Side-chain replacements in a nanobody modelled against a Shewanella DUF2057 protein

The target was a DUF2057 domain-containing protein from Shewanella.

Target sequence: MKKFISVIALSIASFASQAASVSFPESIEVLAVNGLSNVDSRYLELDQGQNLIEVQYRDLFETNAEDSNWVRSEPLYLYIDLETTANYKAFTPNIVSEEDAYLFIDNPTIKLNDGMGSEKQVSLMTHGQLMTKLLLSKQ

Starting nanobody sequence (numbered sequentially, without an antibody scheme): EVQLVESGGGLVQPGRSLTLSCAASGHALEAMVVGWYRQAPGKQRELVAAIVSERTSYADSVKGRFTISRDNAKNSIYLQMNSLRPEDTALYYCAALDVSGSSEMYWGQGTQVTVSS

Here is the predicted structure of the unmutated complex.
């Protein structure tokens, strides 16, 4: 009898019907989530499991008081397999100049923090890199 | 895990059209890179068309004649093939790529397209 009550209580406490969240810095714009482009937020609520997020790095750099330049990447792809209901935060490296931005764009790597003491580096892929990976795939 | 089933192949005359379908089960295609490959007799398998998010890509040999699309509600992708030529004759495969660290490519069994006068 006690085991059934404990299982019911654990089932209620462990129910993961809630989505995980992912937030991006201001320099990372979300273009699409799982093929849907009607996204206007840096703060995403995502279902558990595999998610494909299309983003773009963009930031504004001032050269003097009257001049500034946008630096933008091509669209980049982040693939996340969300196995827990965690609150992820994405971080870019420290990017303070156009030169830093172009170095980032050339090899776009972000850190993904799960809010629970775990952090990992994730490389973003361009559309061309995805196509190359597909061309090199074997059955 | 992911199972892909192609349909819509057949024998058609040059200049005609054909639509291939690929239905997926076990995982949502919208979260993967998906595409169509083909393999003609004695030739290497080649990527024909791919879709990721809202971006599409095509082999030069089919650009302007073929269109890939995705229907998320049906968990399916399609290949509309117009102005078919004898050189389009091949076994056509649906494929899906999981781009995670373990990267897995899932393949259907293929559907035969034969373009013959």
């Amino acid at each position: 009898m006690k085991k059934f009550i404990s299982v019911i209580a654990l089932s209620i406490a462990s129910f993961a019907s809630q989505a995980a969240s992912v937030s991006f810095p201001e320099s990372i714009e979300v273009l699409a989530v799982n093929g849907l482009s009607n996204v206007d937020s840096r703060y995403l609520e995502l279902d558990q499991g595999q998610n494909l997020i299309e983003v773009q790095y963009r930031d504004l750099f001032e050269t003097n008081a009257e001049d500034s330049n946008w630096v933008r990447s091509e669209p980049l792809y982040l693939y996340i397999d969300l196995e827990t209901t965690a609150n992820y935060k994405a971080f870019t490296p420290n990017i303070v100049s156009e030169e830093d931005a172009y170095l980032f764009i050339d090899n776009p790597t972000i850190k993904l923090n799960d809010g629970m003491g775990s952090e990992k580096q994730v490389s973003l892929m361009t559309h061309g890199q995805l196509m190359t990976k597909l061309l090199l795939s074997k059955q | 895990e992911v199972q892909l089933v192609e349909s819509g192949g057949g024998l058609v005359q040059p200049g005609r059209s054909l639509t291939l379908s690929c239905a997926a089960s076990g995982h949502a295609l919208e979260a993967m890179v998906v595409g169509w490959y083909r393999q003609a007799p004695g030739k290497q398998r080649e990527l024909v068309a791919a879709i990721v998010s809202e971006r599409t890509s095509y082999a030069d040999s089919v650009k302007g004649r073929f269109t890939i699309s995705r229907d998320n509600a049906k968990n399916s992708i399609y290949l509309q093939m117009n102005s078919l030529r004898p050189e389009d004759t091949a076994l056509y495969y649906c494929a899906a790529l999981d781009v995670s660290g373990s990267s897995e490519m899932y393949w259907g069994q293929g559907t035969q397209v034969t373009v013959s006068s």

All structures and changes in binding described here were predicted computationally rather than measured.

The replacement L97A, in CDR3 of the nanobody, was predicted to destabilize the complex. The leucine had rested against L134, a helical residue of the target. With alanine, the nanobody could not be placed reliably, so the new contacts were unknown, although the shorter side chain probably gave up useful hydrophobic contact. L97 was retained.

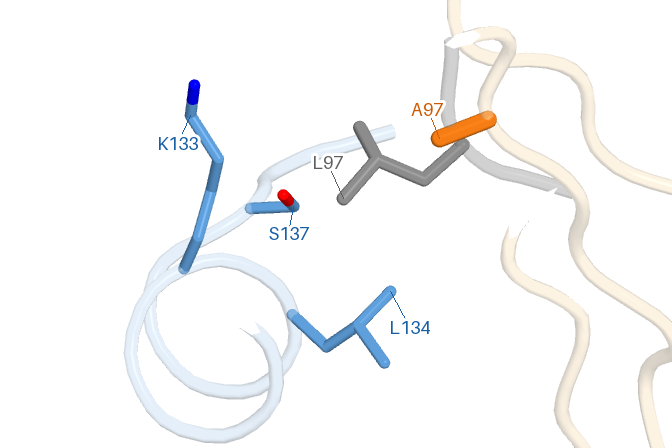
L97A laid onto the earlier pose, with the old side chain in gray, the new one in orange and target K133, L134 and S137 in blue. Only one of the repeated predictions is pictured each time, with dashes for its possible hydrogen bonds; the text counts only contacts that most of the models share.

With E30G in CDR1, the modelled interface improved greatly. The glutamate had only grazed target loop residues N34 and G35, whereas the glycine formed a backbone-to-backbone hydrogen bond with G35. In the nanobody framework, R70 also bonded to that target residue's backbone, and L47 reached target L134. Removing a charged side chain with no partner may have let the surfaces settle together. This variant became the best design so far.

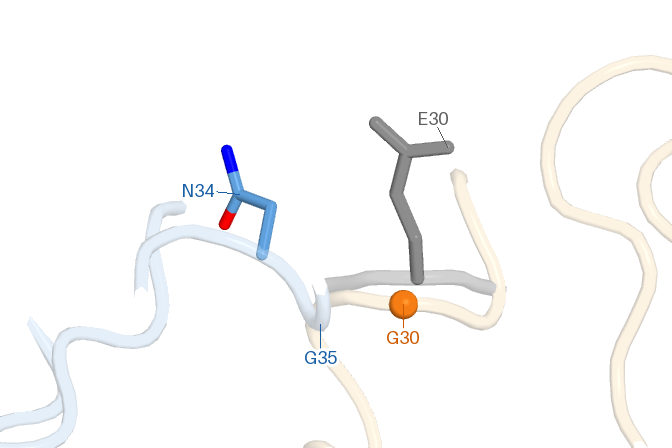
E30G beside target N34 and G35.

S57N, in CDR2, left the prediction essentially unchanged. The serine had lain at the fringe of target H127 and M131, and the asparagine sat more fully against M131. The closer contact brought no evident advantage, and serine was kept.

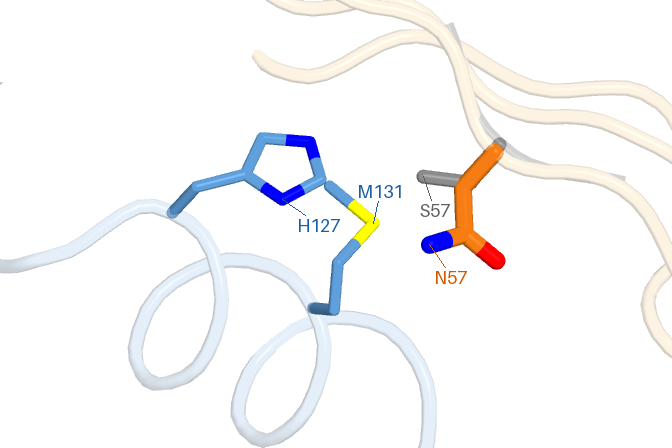
S57N with target H127 and M131.

The paired CDR1 replacements H27L and M32Y came out ahead in the prediction. H27 had brushed target Q50, while L27 made no consistent contact. M32 had made marginal contact with target L52, while Y32 lay against Q50 in the same strand. Nanobody A31 gained target N51, although D98 lost its hydrogen bond to target Q50 and M105 left target L134. The broad tyrosine ring was a plausible source of the gain, but neither replacement was tested alone. Both were carried forward.

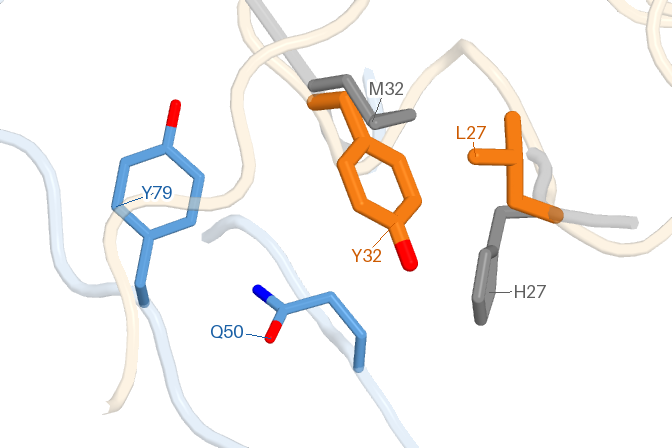
M32Y and H27L with target Q50 and Y79.

E54I, in the nanobody's CDR2, was predicted to stabilize the complex. The glutamate had formed a hydrogen bond with target S37, and the isoleucine instead nestled against target A32, G35 and S37. Nanobody V52 and S53 gained contact with target H127 and Y77, respectively, and S103 bonded to target K133. A nonpolar side chain apparently suited this patch of small, uncharged residues better than a carboxylate, even though the hydrogen bonds from G30 to target G35 and from S100 to target Q50 disappeared. The variant became the best design so far, carrying H27L, E30G, M32Y and E54I.

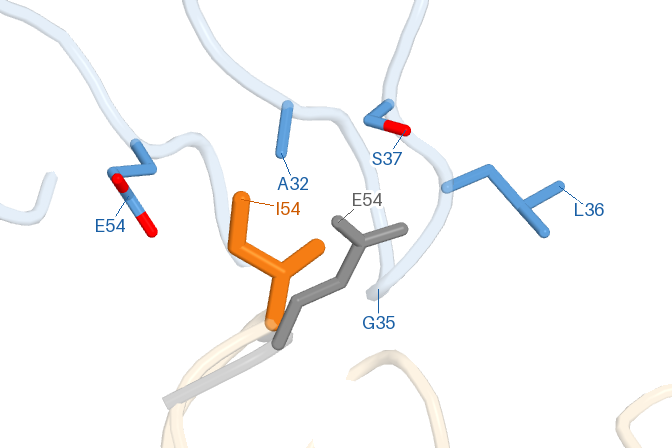
Nanobody E54I with target A32, G35, L36, S37 and E54.

When S53G in CDR2 was combined with S100G in CDR3, the modelled interface deteriorated. S53 had hydrogen-bonded to target E54 and lain against both it and Y77, while S100 had contacted target Y79. G53 only skimmed target G35 and L52, and G100 scarcely reached Y79. Lost side-chain contacts or greater loop flexibility could have been responsible, and the cost could not be assigned to either position. Both serines stayed.

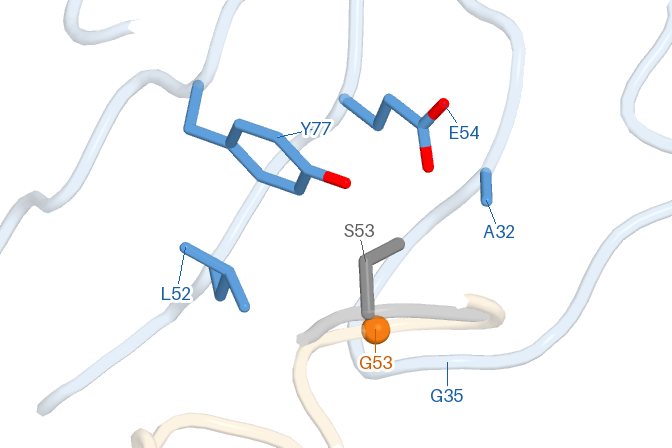
S53G with target G35, L52, E54 and Y77.

The CDR2 variant R55Y came out behind in the prediction. The arginine had formed a salt bridge with target E54, a hydrogen bond with Y77 and contacts with P75 and H127. Tyrosine still reached target H127 and hydrogen-bonded to E54, but made neither of the other contacts, and nanobody S53 lost its packing against E54. A neutral hydrogen-bond donor thus seemed a poor substitute for a long, positively charged side chain beside this acidic residue. R55 was kept.

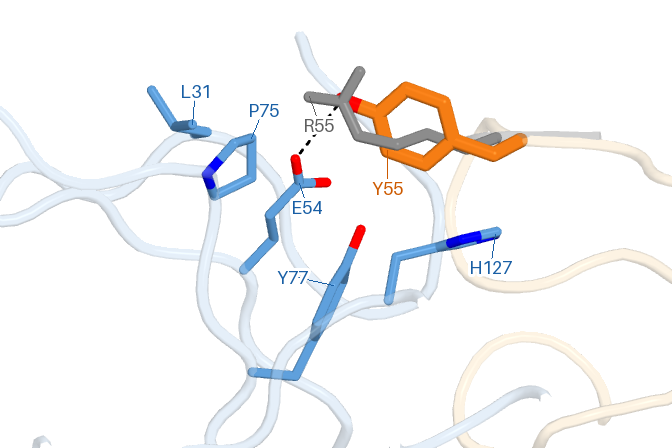
R55Y with target E54, P75, Y77 and H127.

V99I, in CDR3, made no appreciable difference to the prediction. Valine had touched target Y79, M125 and L130, of which isoleucine retained only Y79. Nanobody V33 gained packing and a backbone hydrogen bond with target Y79, while D98 lost its bond to that residue. These and other shifts suggested that the extra carbon redistributed contacts without improving the fit. The replacement was not adopted.

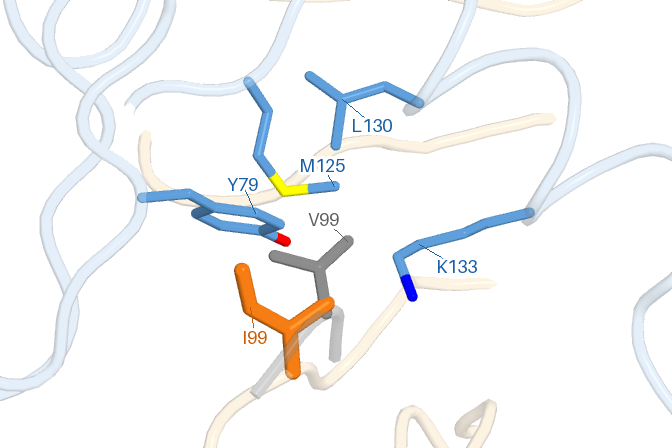
V99I with target Y79, M125, L130 and K133.

A50V, in CDR2, came out level with the best design so far. The valine kept the alanine's contact with target M131 and added L134. However, nanobody V52 lost target H127, and R55 lost both its contact with target P75 and its bond to Y77. The added hydrophobic contact may have been offset by these nearby losses, and alanine remained.

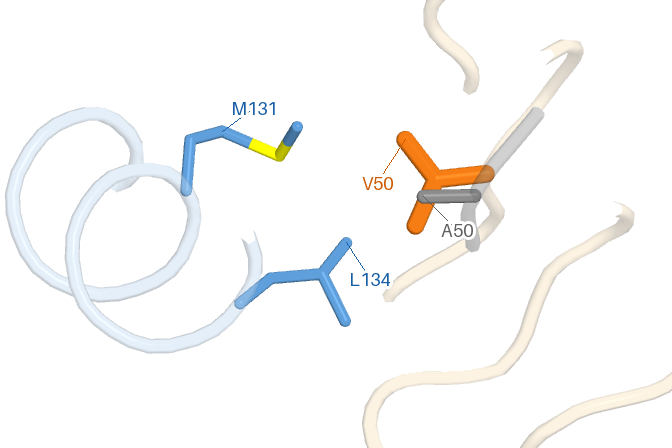
A50V beside target M131 and L134.

The modelled interface was about as favorable after I54V in CDR2. Of the isoleucine's contacts with target A32, G35 and S37, the smaller valine preserved only G35. This suggested that the earlier gain at this position owed more to exchanging glutamate for a nonpolar residue than to the full reach of isoleucine. I54 was retained.

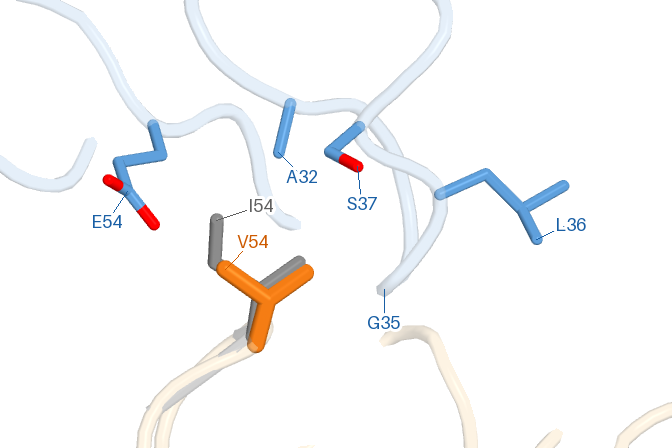
I54V with target A32, G35, L36 and S37.

S57H, in CDR2, was predicted to be neutral. In the best design so far, S57 already lay against target M131, and histidine did the same. Nanobody A50 and V52 lost contact with target M131 and L130, respectively, and D98 lost its bond to target Y79. The contacts did not explain why these losses carried no clear cost. Serine was kept.

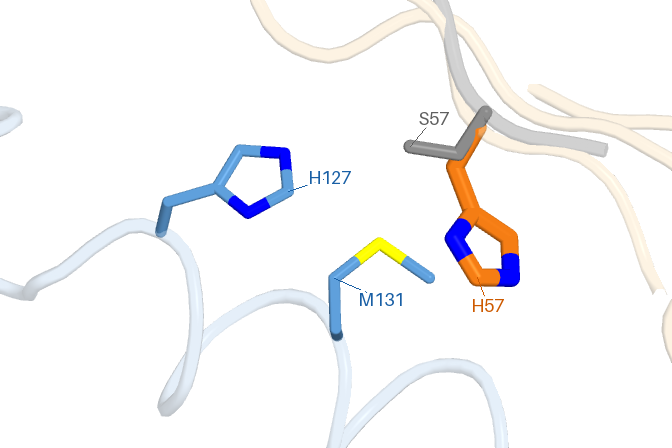
S57H with target H127 and M131.

Together, G30Y and A31L in CDR1 left the predicted stability much as it was. Y30 leaned on target N34, which glycine had only grazed, and nanobody L31 added target L52 to the alanine's contacts with Q50 and N51. Framework R45 engaged target Q139, but nanobody Y32, V52 and R55 lost interactions with target Q50, H127 and Y77, respectively. There appeared to be room for larger side chains here, though no net benefit, and the pair was not carried forward.

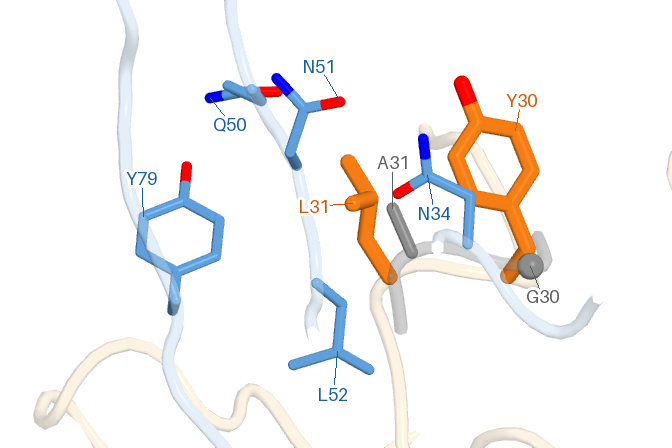
A31L and G30Y with target N34, Q50, N51 and L52.

A variant combining G30S in CDR1 with M105L in CDR3 also came out even in the prediction. S30 formed a hydrogen bond to the backbone of target N34, and L105 took over the methionine's contact with target S137. Among other shifts, nanobody V33 gained target Y79 and L97 lost target L134. Neither replacement was kept. The tolerance of both serine and tyrosine at position 30, albeit in paired variants, suggested that the absence of glutamate mattered more than glycine itself.

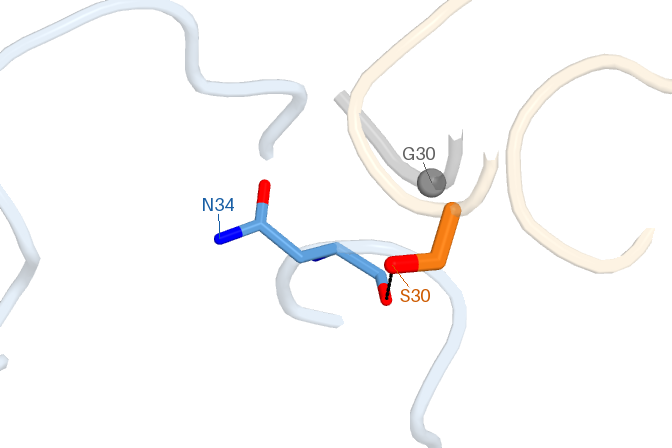
G30S beside target N34.

The CDR1 pair A31D and V33I was predicted to destabilize the complex severely. A31 had sat against target Q50 and N51, whereas the aspartate found no lasting partner. Nanobody position 33 shifted from target L130 and L134 to L52 and M131. Framework L47 also lost target L134, and the bonds from D98 and S103 to target Y79 and K133 disappeared. An unpartnered charge, added bulk beside the target helix or both may have displaced the nanobody. The pair was discarded.

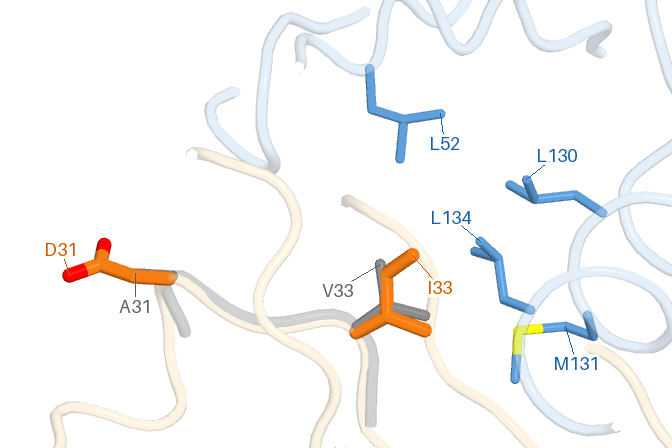
V33I and A31D, with the old binder laid onto the new pose, near target L52, L130, M131 and L134.

With S57V in CDR2, the modelled interface neither improved nor deteriorated noticeably. Valine contacted target M131 as serine had. Backbone hydrogen bonds appeared from nanobody G30 and L97 to target G35 and Y79, while L47, A50 and V52 lost contacts along the target helix. Since asparagine, histidine and valine all performed like serine, position 57 seemed permissive, and it was left unchanged.

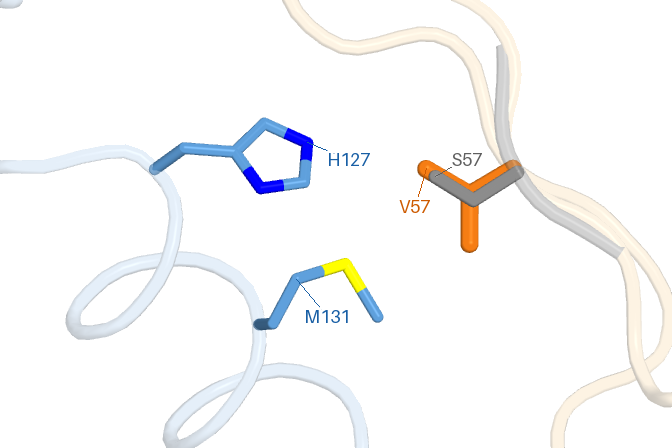
S57V with target H127 and M131.

M105S, in CDR3, had little effect on the prediction. The methionine had rested on target S137, which serine scarcely reached. Framework Y37 and R45 gained contacts with target L134 and Q139, respectively, while L47 lost L134 and S103 lost its bond to target K133. A large hydrophobic side chain therefore appeared dispensable near the target's C-terminus, but serine offered no advantage and M105 stayed.

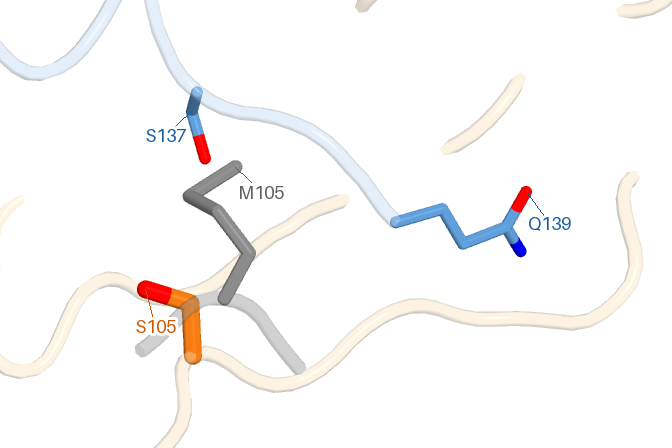
M105S with target S137 and Q139.

V99F, in CDR3, roughly matched the best design so far in the prediction. Phenylalanine preserved the valine's contacts with target Y79 and M125 and reached K133 in place of L130. Nanobody G30 and V33 gained backbone hydrogen bonds, while losses included the contact of L97 with target L134 and the bond from D98 to target Y79. As with isoleucine, the site seemed to accept a larger hydrophobic residue without rewarding it. Valine was retained.

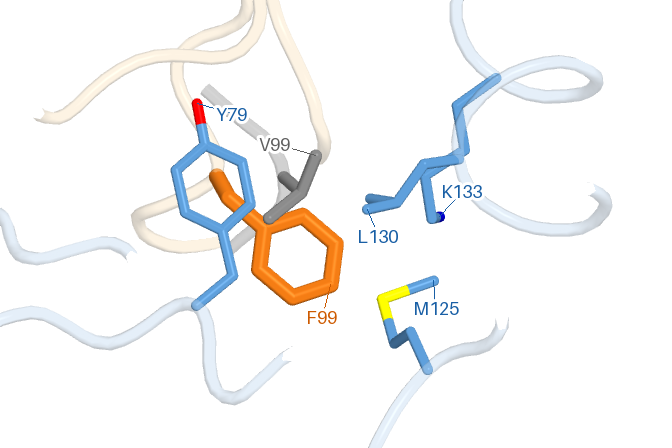
V99F with target Y79, M125, L130 and K133.

The CDR2 replacements S53W and R55S together came out far behind in the prediction. Both original residues had engaged target E54 and Y77, and no reliable arrangement of the complex was obtained without them. Tryptophan may have crowded a site suited to serine, while R55S removed the charge needed for the salt bridge. This reading agreed with the other variants at these positions, although the two effects were not separated. Neither replacement was kept.

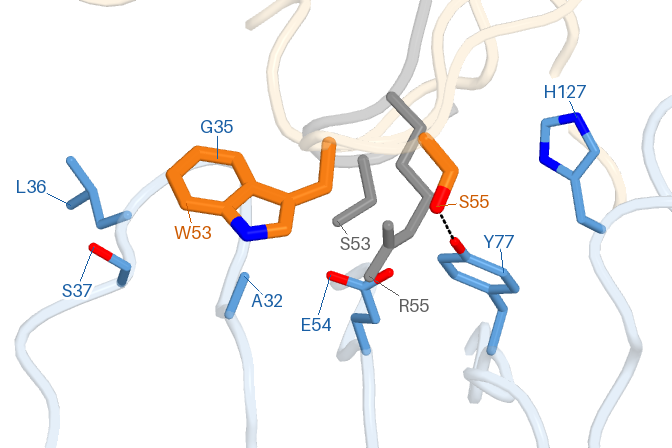
S53W and R55S with target G35, S37, E54, Y77 and H127.

The best design overall carried H27L, E30G, M32Y and E54I. It came out far ahead of the starting nanobody in the prediction, and its interface was modelled with confidence.

Final nanobody sequence: EVQLVESGGGLVQPGRSLTLSCAASGLALGAYVVGWYRQAPGKQRELVAAIVSIRTSYADSVKGRFTISRDNAKNSIYLQMNSLRPEDTALYYCAALDVSGSSEMYWGQGTQVTVSS

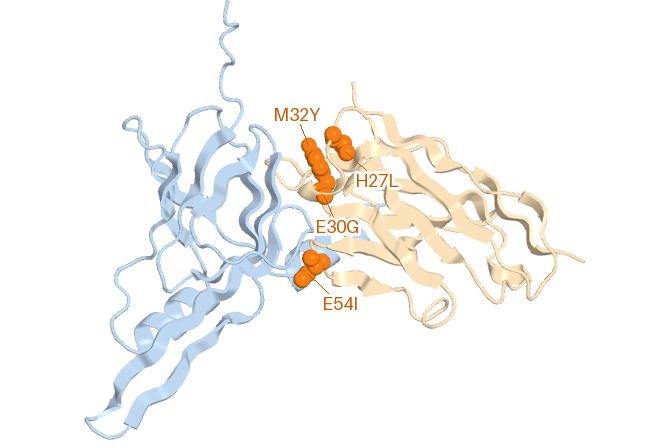
The whole final complex, with the target in pale blue, the nanobody in pale orange and the side chains that differ from the start as orange spheres.

Taken together, the predictions favored a binder that covered the target's helical L130, M131, L134 and L135 with nonpolar side chains, supplied here by V33, L47, A50, V52 and L97. Beside this patch, they favored serine at binder position 53 and arginine at 55, which met target E54 and Y77 through hydrogen bonds and a salt bridge. Near the target loop from N34 to S37, they preferred an uncharged residue at binder position 30 and a branched nonpolar one, isoleucine or valine, at 54. Tyrosine at binder position 32, facing target Q50, was favored in combination with leucine at 27. Binder position 99 accepted hydrophobic residues of several sizes against target Y79, and positions 57 and 105 tolerated varied chemistry.

The features to avoid in the binder, according to the predictions, were glutamate at 30 or 54, shortening of L97 to alanine and loss of the arginine at 55, along with the pairs S53G with S100G, S53W with R55S, and A31D with V33I. Extra bulk at 50, 57 or 99 brought no predicted benefit, and a contact gained at one position was often accompanied by another lost nearby.